A tyrosine near the start of the target sits at the heart of this site, with both antibody chains gathered around its ring. The target is an HTH MerR-type domain-containing protein from the Patescibacteria group, possibly a single domain of it, and the binder is an antibody Fv. Every structure and outcome here is a prediction, with no affinity measurement behind it.

Target sequence: MTTQQEQEQYLRRGRLLNQLERGNSISETDSAWFLGINTKTLNSWFHSGLLSPGRVVTSGGRGLGLINYNAEQLARAAVIQGLKRTPRYTGDDIRAALREPGYLSHYRDLIPAELHQMLGLTDKIS

Starting design: VH: QVQLLQSGAELVRPGSSVKISCKASGYTFTSYRMHWVKQRPGQGLEWIGQISPKFGTTHYNGNFRDKATLTADKSSSTAYMHLSSLTSEDSAVYFCARQFSFFYELAYWGQGTLVTVSA VL: DIQMTQSPASLSVSVGETVTITCRASENIGAKLIWYQQKQGKSPQLLVYAVSYLFDGVPSRFSGSGSGTQYSLKINSLQSEDFGSYYCQHNGLFRFTFGAGTKLEIK

In silico complex, binder last:
């Protein structure tokens, strides 16, 4: 990766985090990029109900429906990705884990650190 | 226009404490973290810590963990820093600063508060 | 922690000269480099972020460059209002490391 590409990715990540911290949602493409998740995978999780409903914005009829995700949904997607990488976790196990109150705090180590303060997740005492 | 207005200069005795205020205007107070920076006379800048006004959560430079306590009052859009057990080493100008973006580029600064600790 | 070594510590220059200030990080910091200006008796002001991007209102005579561990701030055709101290800073998540500063004085 070039120095210019590194700067551009750093600034792109910062702009997305600014929007999320202000309570705005970001596009499905930007969400996938931010999380390092395939866009089709993220879309599949949304439509299967694994990724719980948040703010949804769809374009007019000439494009595919555009899904936007807020910080909580991005954190949920990060947890799903981490749990799918965990041996012995079935889809039912993942769905059960995601229904537990406070699951974001429980799985905070699977969530990008930048999202912790936006979501009120408690930092470890340093 | 973003403005940060700090409380006035303090002259205090060793062993006492002081609470500095930083009143924010021109933006949504809870949408941005507030940072605090120390500058001793003739010396450089030293980061103290930051607070999320929305959640009250904090992160400190380890050198200040037992010295500074950061709080925020959403209703008055005011951030506070409490300094305890003051010594002459705490004599400095203290700034509050708001980040420009998520990555802590400190674009907006208060005017500074001089704290003088003397016997 | 990342150490930021800034040089020179001070510099005497005349209006109209070109000045270069350097900052060296103890490890690769990539795009996480910021420059501040502080005039005597005033608050610091953001000049440059992400190595080379000028903050709003900063004159184009200022430019930042560098990568890896070596970074520079250049001031072309120095103006009288440019005298003061300059600080580099690494801005990692939840960590701030300032250089010791460079004082720019009138020759």
């Amino acid at each position: 990766m070039t120095t210019q590409q590194e700067q551009e990715q750093y600034l792109r990540r910062g702009r997305l985090l600014n929007q999320l911290e202000r309570g705005n949602s970001i596009s499905e493409t930007d969400s996938a990029w931010f999380l390092g998740i395939n866009t089709k995978t993220l879309n599949s999780w949304f439509h299967s109900g694994l990724l719980s409903p948040g703010r949804v914005v769809t374009s007019g009829g000439r494009g595919l429906g555009l899904i936007n995700y807020n910080a909580e949904q991005l954190a949920r997607a990060a947890v799903i990705q981490g749990l799918k990488r965990t041996p012995r976790y079935t889809g039912d196990d993942i769905r059960a884990a995601l229904r537990e109150p406070g699951y974001l705090s429980h799985y905070r180590d699977l969530i990008p650190a930048e999202l912790h303060q936006m979501l009120g997740l408690t930092d470890k005492i340093s | 226009q973003v403005q940060l207005l700090q409380s006035g200069a303090e002259l205090v005795r060793p062993g006492s404490s002081v609470k500095i205020s930083c009143k924010a205007s021109g933006y949504t107070f809870t949408s941005y973290r507030m940072h605090w920076v120390k500058q001793r006379p003739g010396q450089g800048l030293e980061w103290i810590g930051q607070i999320s006004p929305k959640f009250g959560t904090t992160h400190y430079n380890g050198n200040f963990r037992d010295k500074a306590t950061l709080t925020a009052d959403k209703s008055s859009s005011t951030a506070y820093m409490h300094l305890s057990s003051l010594t002459s080493e705490d004599s400095a100008v203290y700034f509050c600063a708001r980040q420009f973006s998520f990555f802590y580029e400190l674009a907006y600064w208060g005017q500074g508060t001089l704290v003088t600790v003397s016997a | 922690d990342i150490q930021m070594t800034q040089s020179p510590a001070s510099l005497s220059v005349s209006v109209g000269e070109t000045v270069t200030i350097t900052c060296r990080a103890s490890e690769n910091i990539g795009a996480k480099l910021i420059w501040y200006q502080q005039k005597q008796g005033k608050s610091p002001q953001l000049l440059v972020y992400a190595v080379s991007y000028l903050f709003d209102g900063v004159p184009s005579r200022f430019s930042g460059s560098g990568s890896g561990t070596q970074y520079s701030l250049k001031i072309n055709s120095l103006q009288s209002e440019d005298f003061g101290s300059y600080y580099c800073q690494h801005n990692g998540l939840f960590r701030f490391t300032f250089g010791a500063g460079t004082k720019l004085e009138i020759k």

Numbering runs sequentially along each chain. Binder residues are marked heavy or light, and all others belong to the target.

The tyrosine is Tyr10, on a helical face running from Gln7 to Arg22. The light chain covers the Gln7 end, heavy CDR-H3 lies over Gly14 and Leu17, and heavy Arg33 pairs with Glu21. A second patch, from Ala113 to Gly120, meets CDR-H2 and CDR-L3.

## Heavy Phe55Ile and light Phe94Tyr

With heavy Phe55Ile and light Phe94Tyr, predicted binding appears enhanced over the starting design. Heavy Phe55 spreads from Gln117 to Gly120, whereas isoleucine rests on Met118 alone. Light Phe94 only grazes Gln117, but tyrosine packs against Ala113 and Gln117 and hydrogen-bonds to the backbone there. The new hydroxyl is a plausible source of the gain, though the replacements are not tested separately. Both are carried forward.

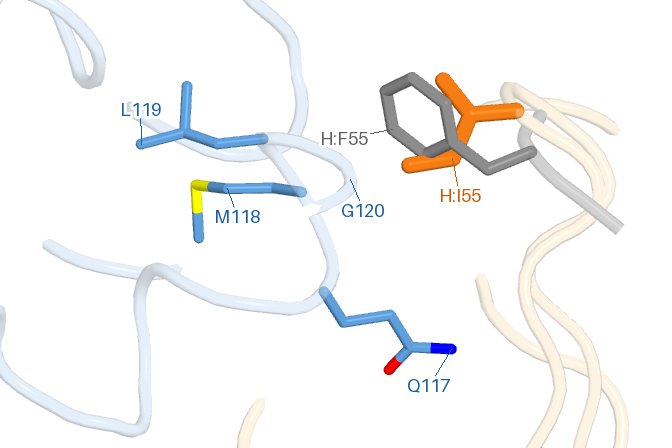
Heavy Phe55Ile beside Gln117, Met118, Leu119 and Gly120, with the old side chain gray, the new one orange and target residues blue. In every panel, a dashed line is a polar contact in that particular model; only those that persist from model to model count as bonds in the text.

## Heavy Arg33Tyr and Lys54Ser

Heavy Arg33Tyr with heavy Lys54Ser likely makes a poorer binder than the best design so far. Arg33 forms a salt bridge with Glu21 and a hydrogen bond to Gln117, while Lys54 bonds to the Glu21 backbone. The mutant has no reliable modelled pose, so its contacts are unknown. Removing both positive charges beside an acidic residue is a reasonable explanation, and the pair is dropped.

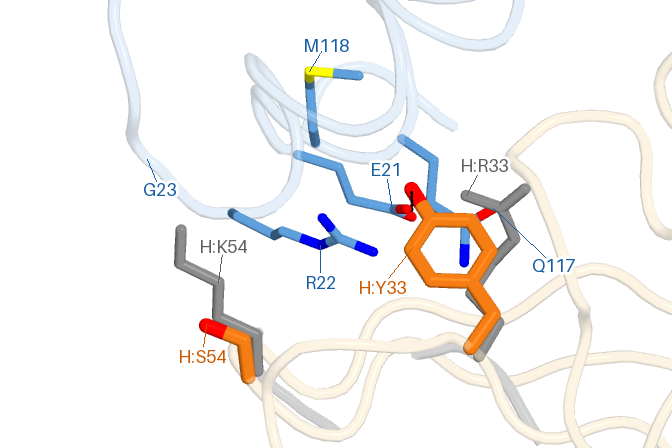
Heavy Arg33Tyr and Lys54Ser with Glu21, Arg22, Gly23, Gln117 and Met118.

## Heavy Lys54Leu and light Tyr94Trp

My guess from the prediction is that heavy Lys54Leu with light Tyr94Trp weakens binding greatly. Again the complex cannot be placed with confidence. Leucine has no amine to offer the Glu21 backbone, and tryptophan puts a bulkier ring, without the hydroxyl, at the position facing Ala113 and Gln117. Either could be responsible, and neither is kept.

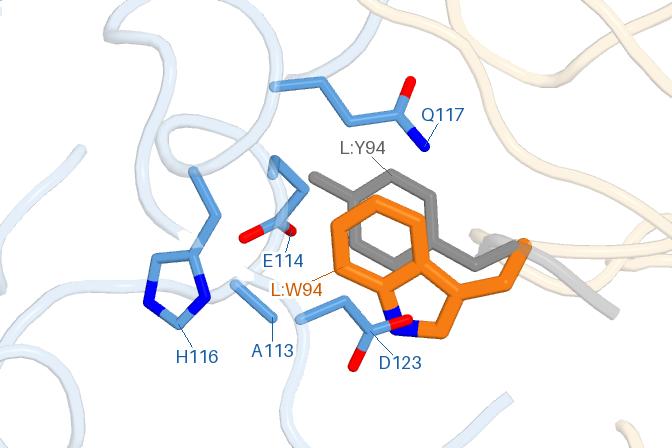
Light Tyr94Trp near Ala113, Glu114, His116, Gln117 and Asp123.

## Heavy His59Tyr and Phe102Lys

Heavy His59Tyr with heavy Phe102Lys sends computed affinity down. Tyr59 packs on Gln117, which the histidine only brushes. Phe102, however, spans Leu17, Glu21, Glu114 and Met118 and bonds to Asn18 through its backbone, and lysine retains only the Leu17 contact. A flexible, charged chain seems a poor substitute for the ring, even with glutamates nearby. The mutant is set aside.

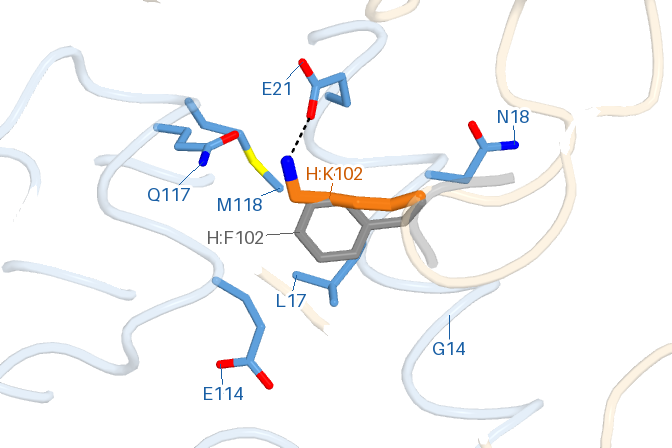
Heavy Phe102Lys among Gly14, Leu17, Asn18, Glu21, Glu114, Gln117 and Met118.

## Heavy Arg33Lys

Against the best design so far, the heavy Arg33Lys mutant ties on predicted affinity. Lysine reproduces the salt bridge with Glu21, along with the hydrogen bond and packing at Gln117. This suggests the position needs a long, positive side chain more than arginine in particular. With nothing gained, Arg33 stays.

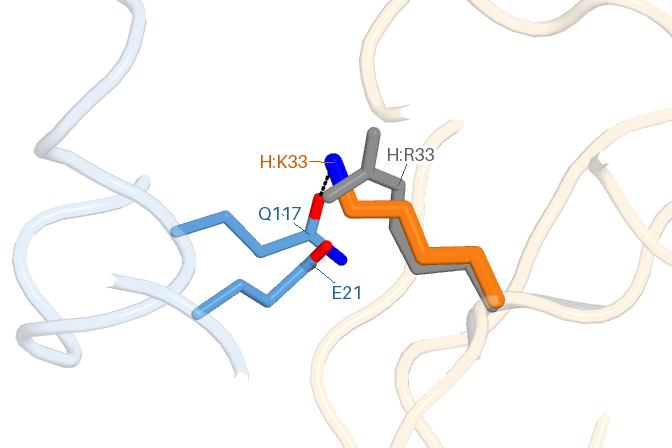
Heavy Arg33Lys with Glu21 and Gln117.

## Heavy Ile51Asn

Heavy Ile51Asn is expected to leave binding about as it is. The isoleucine in CDR-H2 scarcely reaches Gln117, and asparagine makes no lasting contact with the target. Elsewhere, heavy Tyr104 picks up a hydrogen bond to Gln117, with no evident benefit. Position 51 looks peripheral, and the isoleucine is retained.

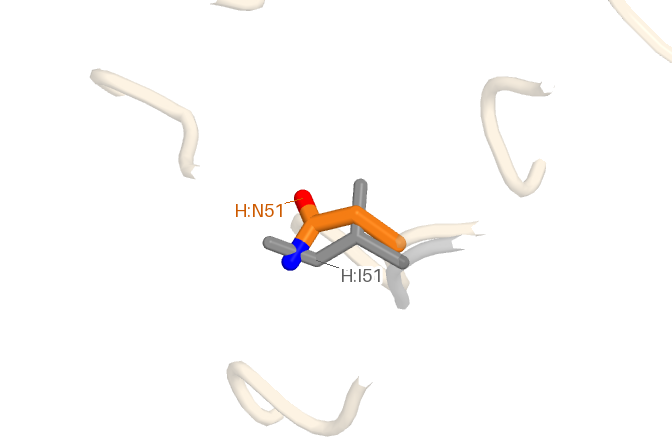
Heavy Ile51Asn, with no target residue near enough to draw.

## Heavy Arg33Lys and light Val51Asn

In the presence of heavy Arg33Lys and light Val51Asn, predicted binding appears sharply diminished. No dependable pose emerges. Since Arg33Lys alone is tolerated, suspicion falls on light Val51Asn or on the combination. The valine's marginal contact with Gln7 does not explain so large a loss, but it may help shape CDR-L2, where its neighbours bond to Gln7. Both replacements are discarded.

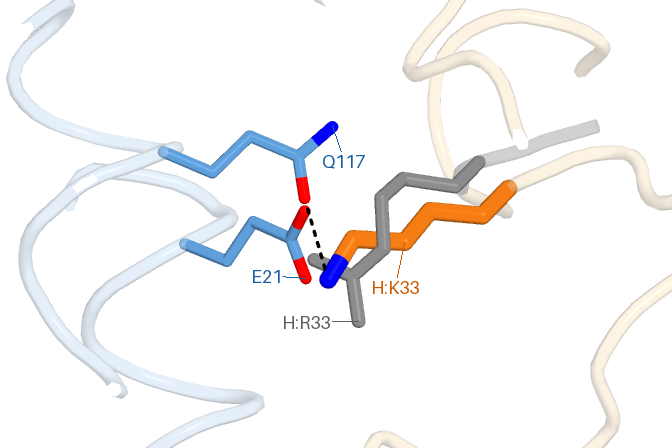
Heavy Arg33Lys shown with target residues Glu21 and Gln117.

## Light Asn91Trp

Light Asn91Trp likely gives a far poorer binder than the best design so far. The small amide of Asn91 hydrogen-bonds to Tyr10, and with tryptophan in its place the modelled pose becomes uncertain. The large ring probably cannot make the same bond and may crowd the space Tyr10 occupies. Asn91 stays.

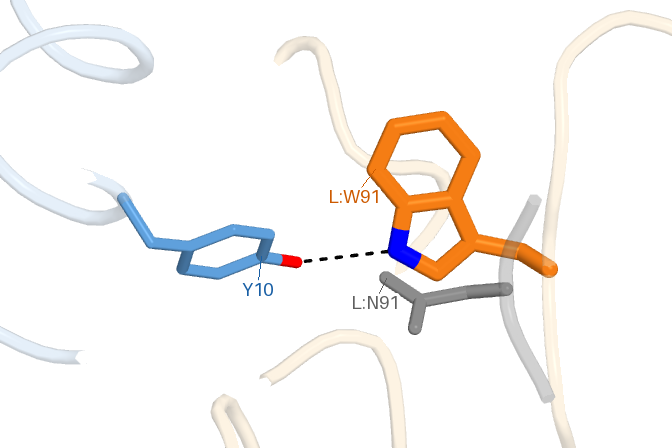
Light Asn91Trp beside Tyr10.

## Heavy Tyr104Ile

The prediction suggests that heavy Tyr104Ile strengthens binding greatly. Neither residue touches the target consistently, so direct contacts do not explain the result. Nearby, heavy Phe102 gains packing on Gly14 and Asn18, while light Ala50 loses its backbone hydrogen bond to Gln7. The smaller side chain may let CDR-H3 settle better against the helix. This mutant becomes the best design so far.

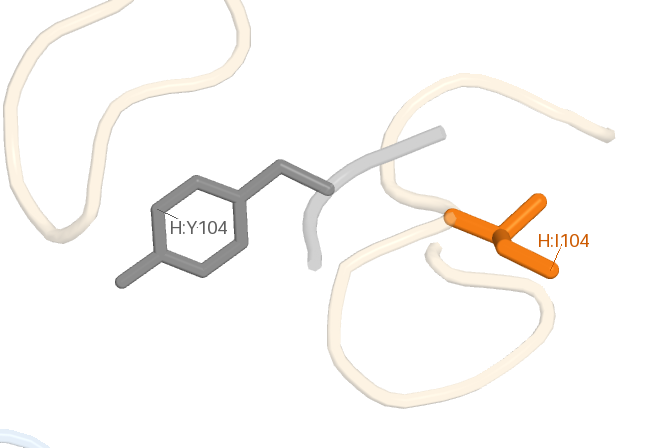
Heavy Tyr104Ile with the old binder laid onto the new pose and no target residue near enough to draw.

## Heavy Phe102Glu and light Tyr53Trp

Heavy Phe102Glu with light Tyr53Trp takes computed affinity down steeply. Glu102 keeps Gly14, Leu17 and the backbone bond to Asn18, but loses the ring's other packing and brings a negative charge close to Glu21. Light Trp53 preserves the contacts with Gln7 and Leu11, adds a hydrogen bond to Gln7 and reaches Glu8. Repulsion at heavy 102 is the likelier cause, though it is not isolated. Neither replacement goes forward.

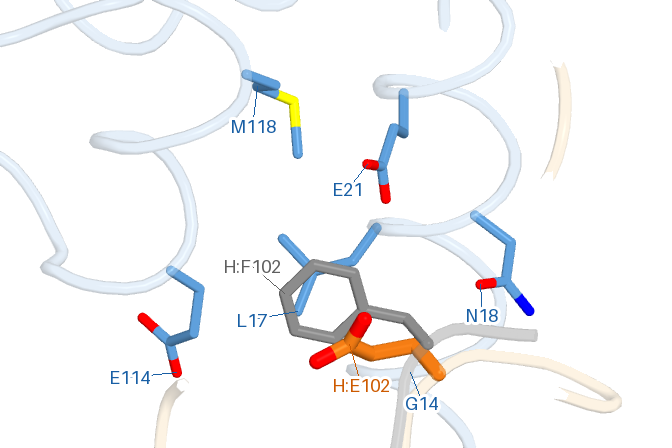
Heavy Phe102Glu among Gly14, Leu17, Asn18, Glu21, Glu114 and Met118.

## Heavy Phe103Val and light Ala31Val

The mutant carrying heavy Phe103Val and light Ala31Val beats the best design so far on predicted affinity. Heavy Phe103 lies along Tyr10, Arg13, Gly14 and Leu17, whereas valine sits on Tyr10 and Leu11. Light Val31 adds Glu6 to the alanine's contacts with Gln7 and Tyr10.

Farther away, heavy Thr57 engages Gln117 more fully, and the hydrogen bond to Arg22 passes from heavy Tyr32 to the heavy Ser31 backbone. Light Ala50 slips off Leu11. Compact hydrophobic groups seem to fit well around Tyr10, although the credit cannot be divided. Both valines are carried forward.

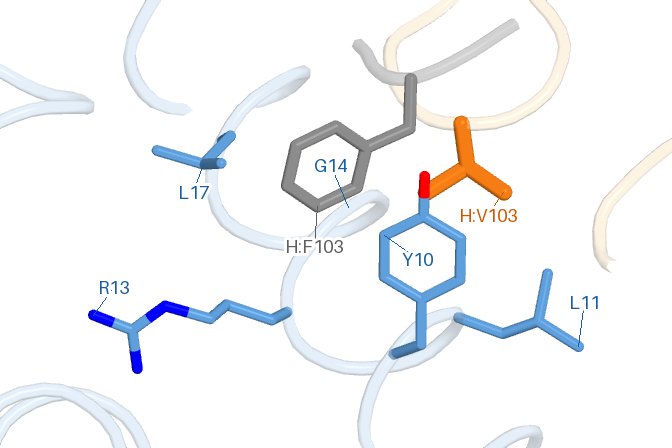
Heavy Phe103Val with Tyr10, Leu11, Arg13, Gly14 and Leu17.

## Heavy Ile51Leu and Phe102Trp

Heavy Ile51Leu with heavy Phe102Trp is expected to leave binding much the same. Leu51 stays clear of the target. Trp102 holds Gly14, Leu17 and Asn18, reaches Glu114, and trades packing on Glu21 for a hydrogen bond. Light Tyr94 also gains Glu114, but heavy Arg33 lets go of Gln117 and heavy Ser31 loses its bond to Arg22. The larger ring seems tolerated, with gains and losses perhaps cancelling. The best design so far is unchanged.

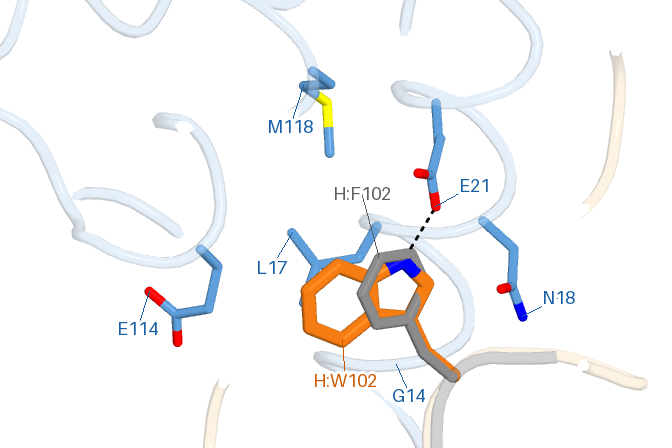
Heavy Phe102Trp among Gly14, Leu17, Asn18, Glu21, Glu114 and Met118.

## Heavy Ser101Asn and light Asn91Tyr

With heavy Ser101Asn and light Asn91Tyr, modelled binding appears greatly diminished. Heavy Asn101 packs on Asn18, which serine only skims, and heavy Phe102 picks up Met118. Light Tyr91, however, loses the hydrogen bond to Tyr10 and hardly meets it. Heavy Ser31 also loses its bond to Arg22, and heavy Gln50 and Thr57 loosen their hold on Gln117. Together with the tryptophan result, this suggests that light 91 does not accommodate a large ring. The pair is dropped.

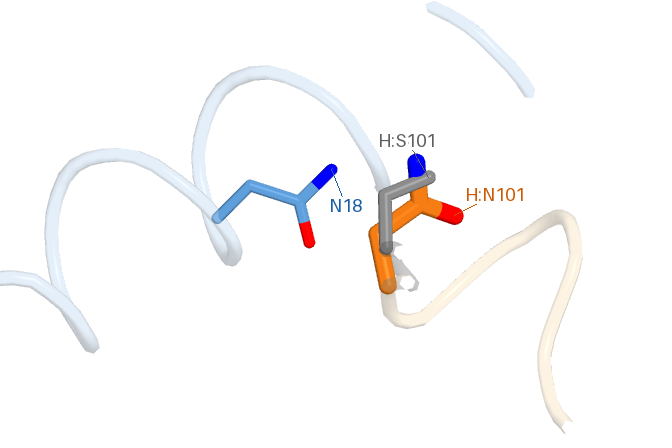
Heavy Ser101Asn beside Asn18.

## Heavy Phe102Gly and light Ser52Thr

Heavy Phe102Gly with light Ser52Thr is likely a poorer binder than the best design so far. Light Thr52 keeps the serine's hydrogen bond to Gln7. Glycine gives up the ring's packing and the backbone bond, leaving only glancing contact with Gly14 and Asn18. Contacts reshuffle around Glu21, Arg22 and Leu11, but the missing ring is the most plausible cause. Neither replacement is kept.

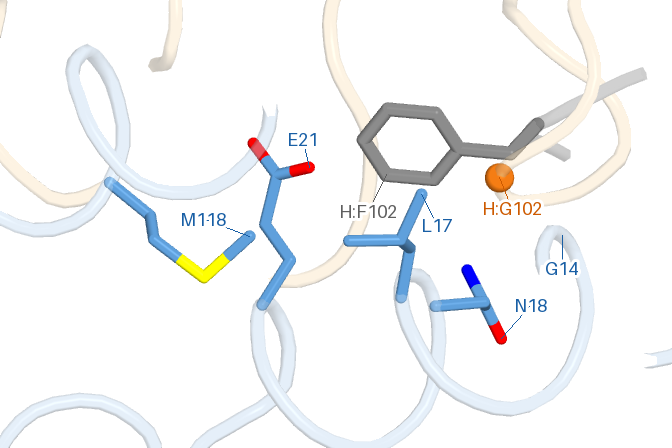
Heavy Phe102Gly with Gly14, Leu17, Asn18, Glu21 and Met118.

## Heavy Ser101Asn and light Tyr94Phe

My reading of the prediction is that heavy Ser101Asn with light Tyr94Phe weakens binding. Light Phe94 still touches Ala113 but loses the packing on Gln117 and the hydrogen bonding to the target backbone, which supports a role for the hydroxyl. Heavy Asn101 again packs on Asn18, and again heavy Ser31 and Gln50 lose their bonds, so it may share the blame. Heavy Phe102 also shifts from Gly14 toward Met118. This mutant is not adopted.

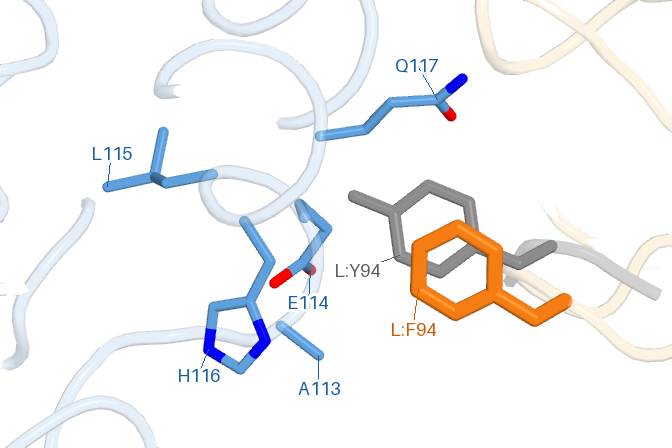
Light Tyr94Phe near Ala113, Glu114, Leu115, His116 and Gln117.

## What the predictions favor

The best design overall carries heavy Phe55Ile, Phe103Val and Tyr104Ile with light Ala31Val and Phe94Tyr. It is predicted to bind far better than the start, with a confidently modelled interface.

Final design: VH: QVQLLQSGAELVRPGSSVKISCKASGYTFTSYRMHWVKQRPGQGLEWIGQISPKIGTTHYNGNFRDKATLTADKSSSTAYMHLSSLTSEDSAVYFCARQFSFVIELAYWGQGTLVTVSA VL: DIQMTQSPASLSVSVGETVTITCRASENIGVKLIWYQQKQGKSPQLLVYAVSYLFDGVPSRFSGSGSGTQYSLKINSLQSEDFGSYYCQHNGLYRFTFGAGTKLEIK

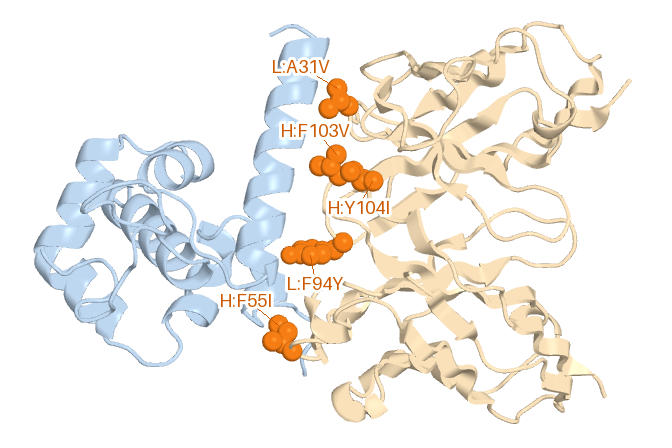
The final complex, with the target pale blue, the binder pale orange and side chains that differ from the start as orange spheres.

Around Tyr10, the predictions favor a small hydrogen-bonding partner at light 91 and compact hydrophobic side chains at heavy 103 and light 31. A hydroxyl at light 52 serves Gln7. Over Gly14, Leu17 and Asn18 they favor an aromatic ring at heavy 102, and behind the interface they prefer isoleucine to tyrosine at heavy 104.

Glu21 appears to want a positive partner at heavy 33, either arginine or lysine, and heavy Lys54 is worth keeping beside it. On the second patch, tyrosine at light 94 suits the backbone of Ala113 and Gln117. Heavy Gln50, Thr57 and His59 supply further hydrogen bonds to Gln117, and isoleucine at heavy 55 is enough to meet Met118.

The predictions argue against large rings at light 91, a charge or glycine at heavy 102, removing the positive charges near Glu21, and losing the hydroxyl at light 94. Asparagine at light 51 or heavy 101 also deserves caution. Most of these warnings come from paired replacements, so they are less certain than the single-replacement evidence at light 91 and heavy 104.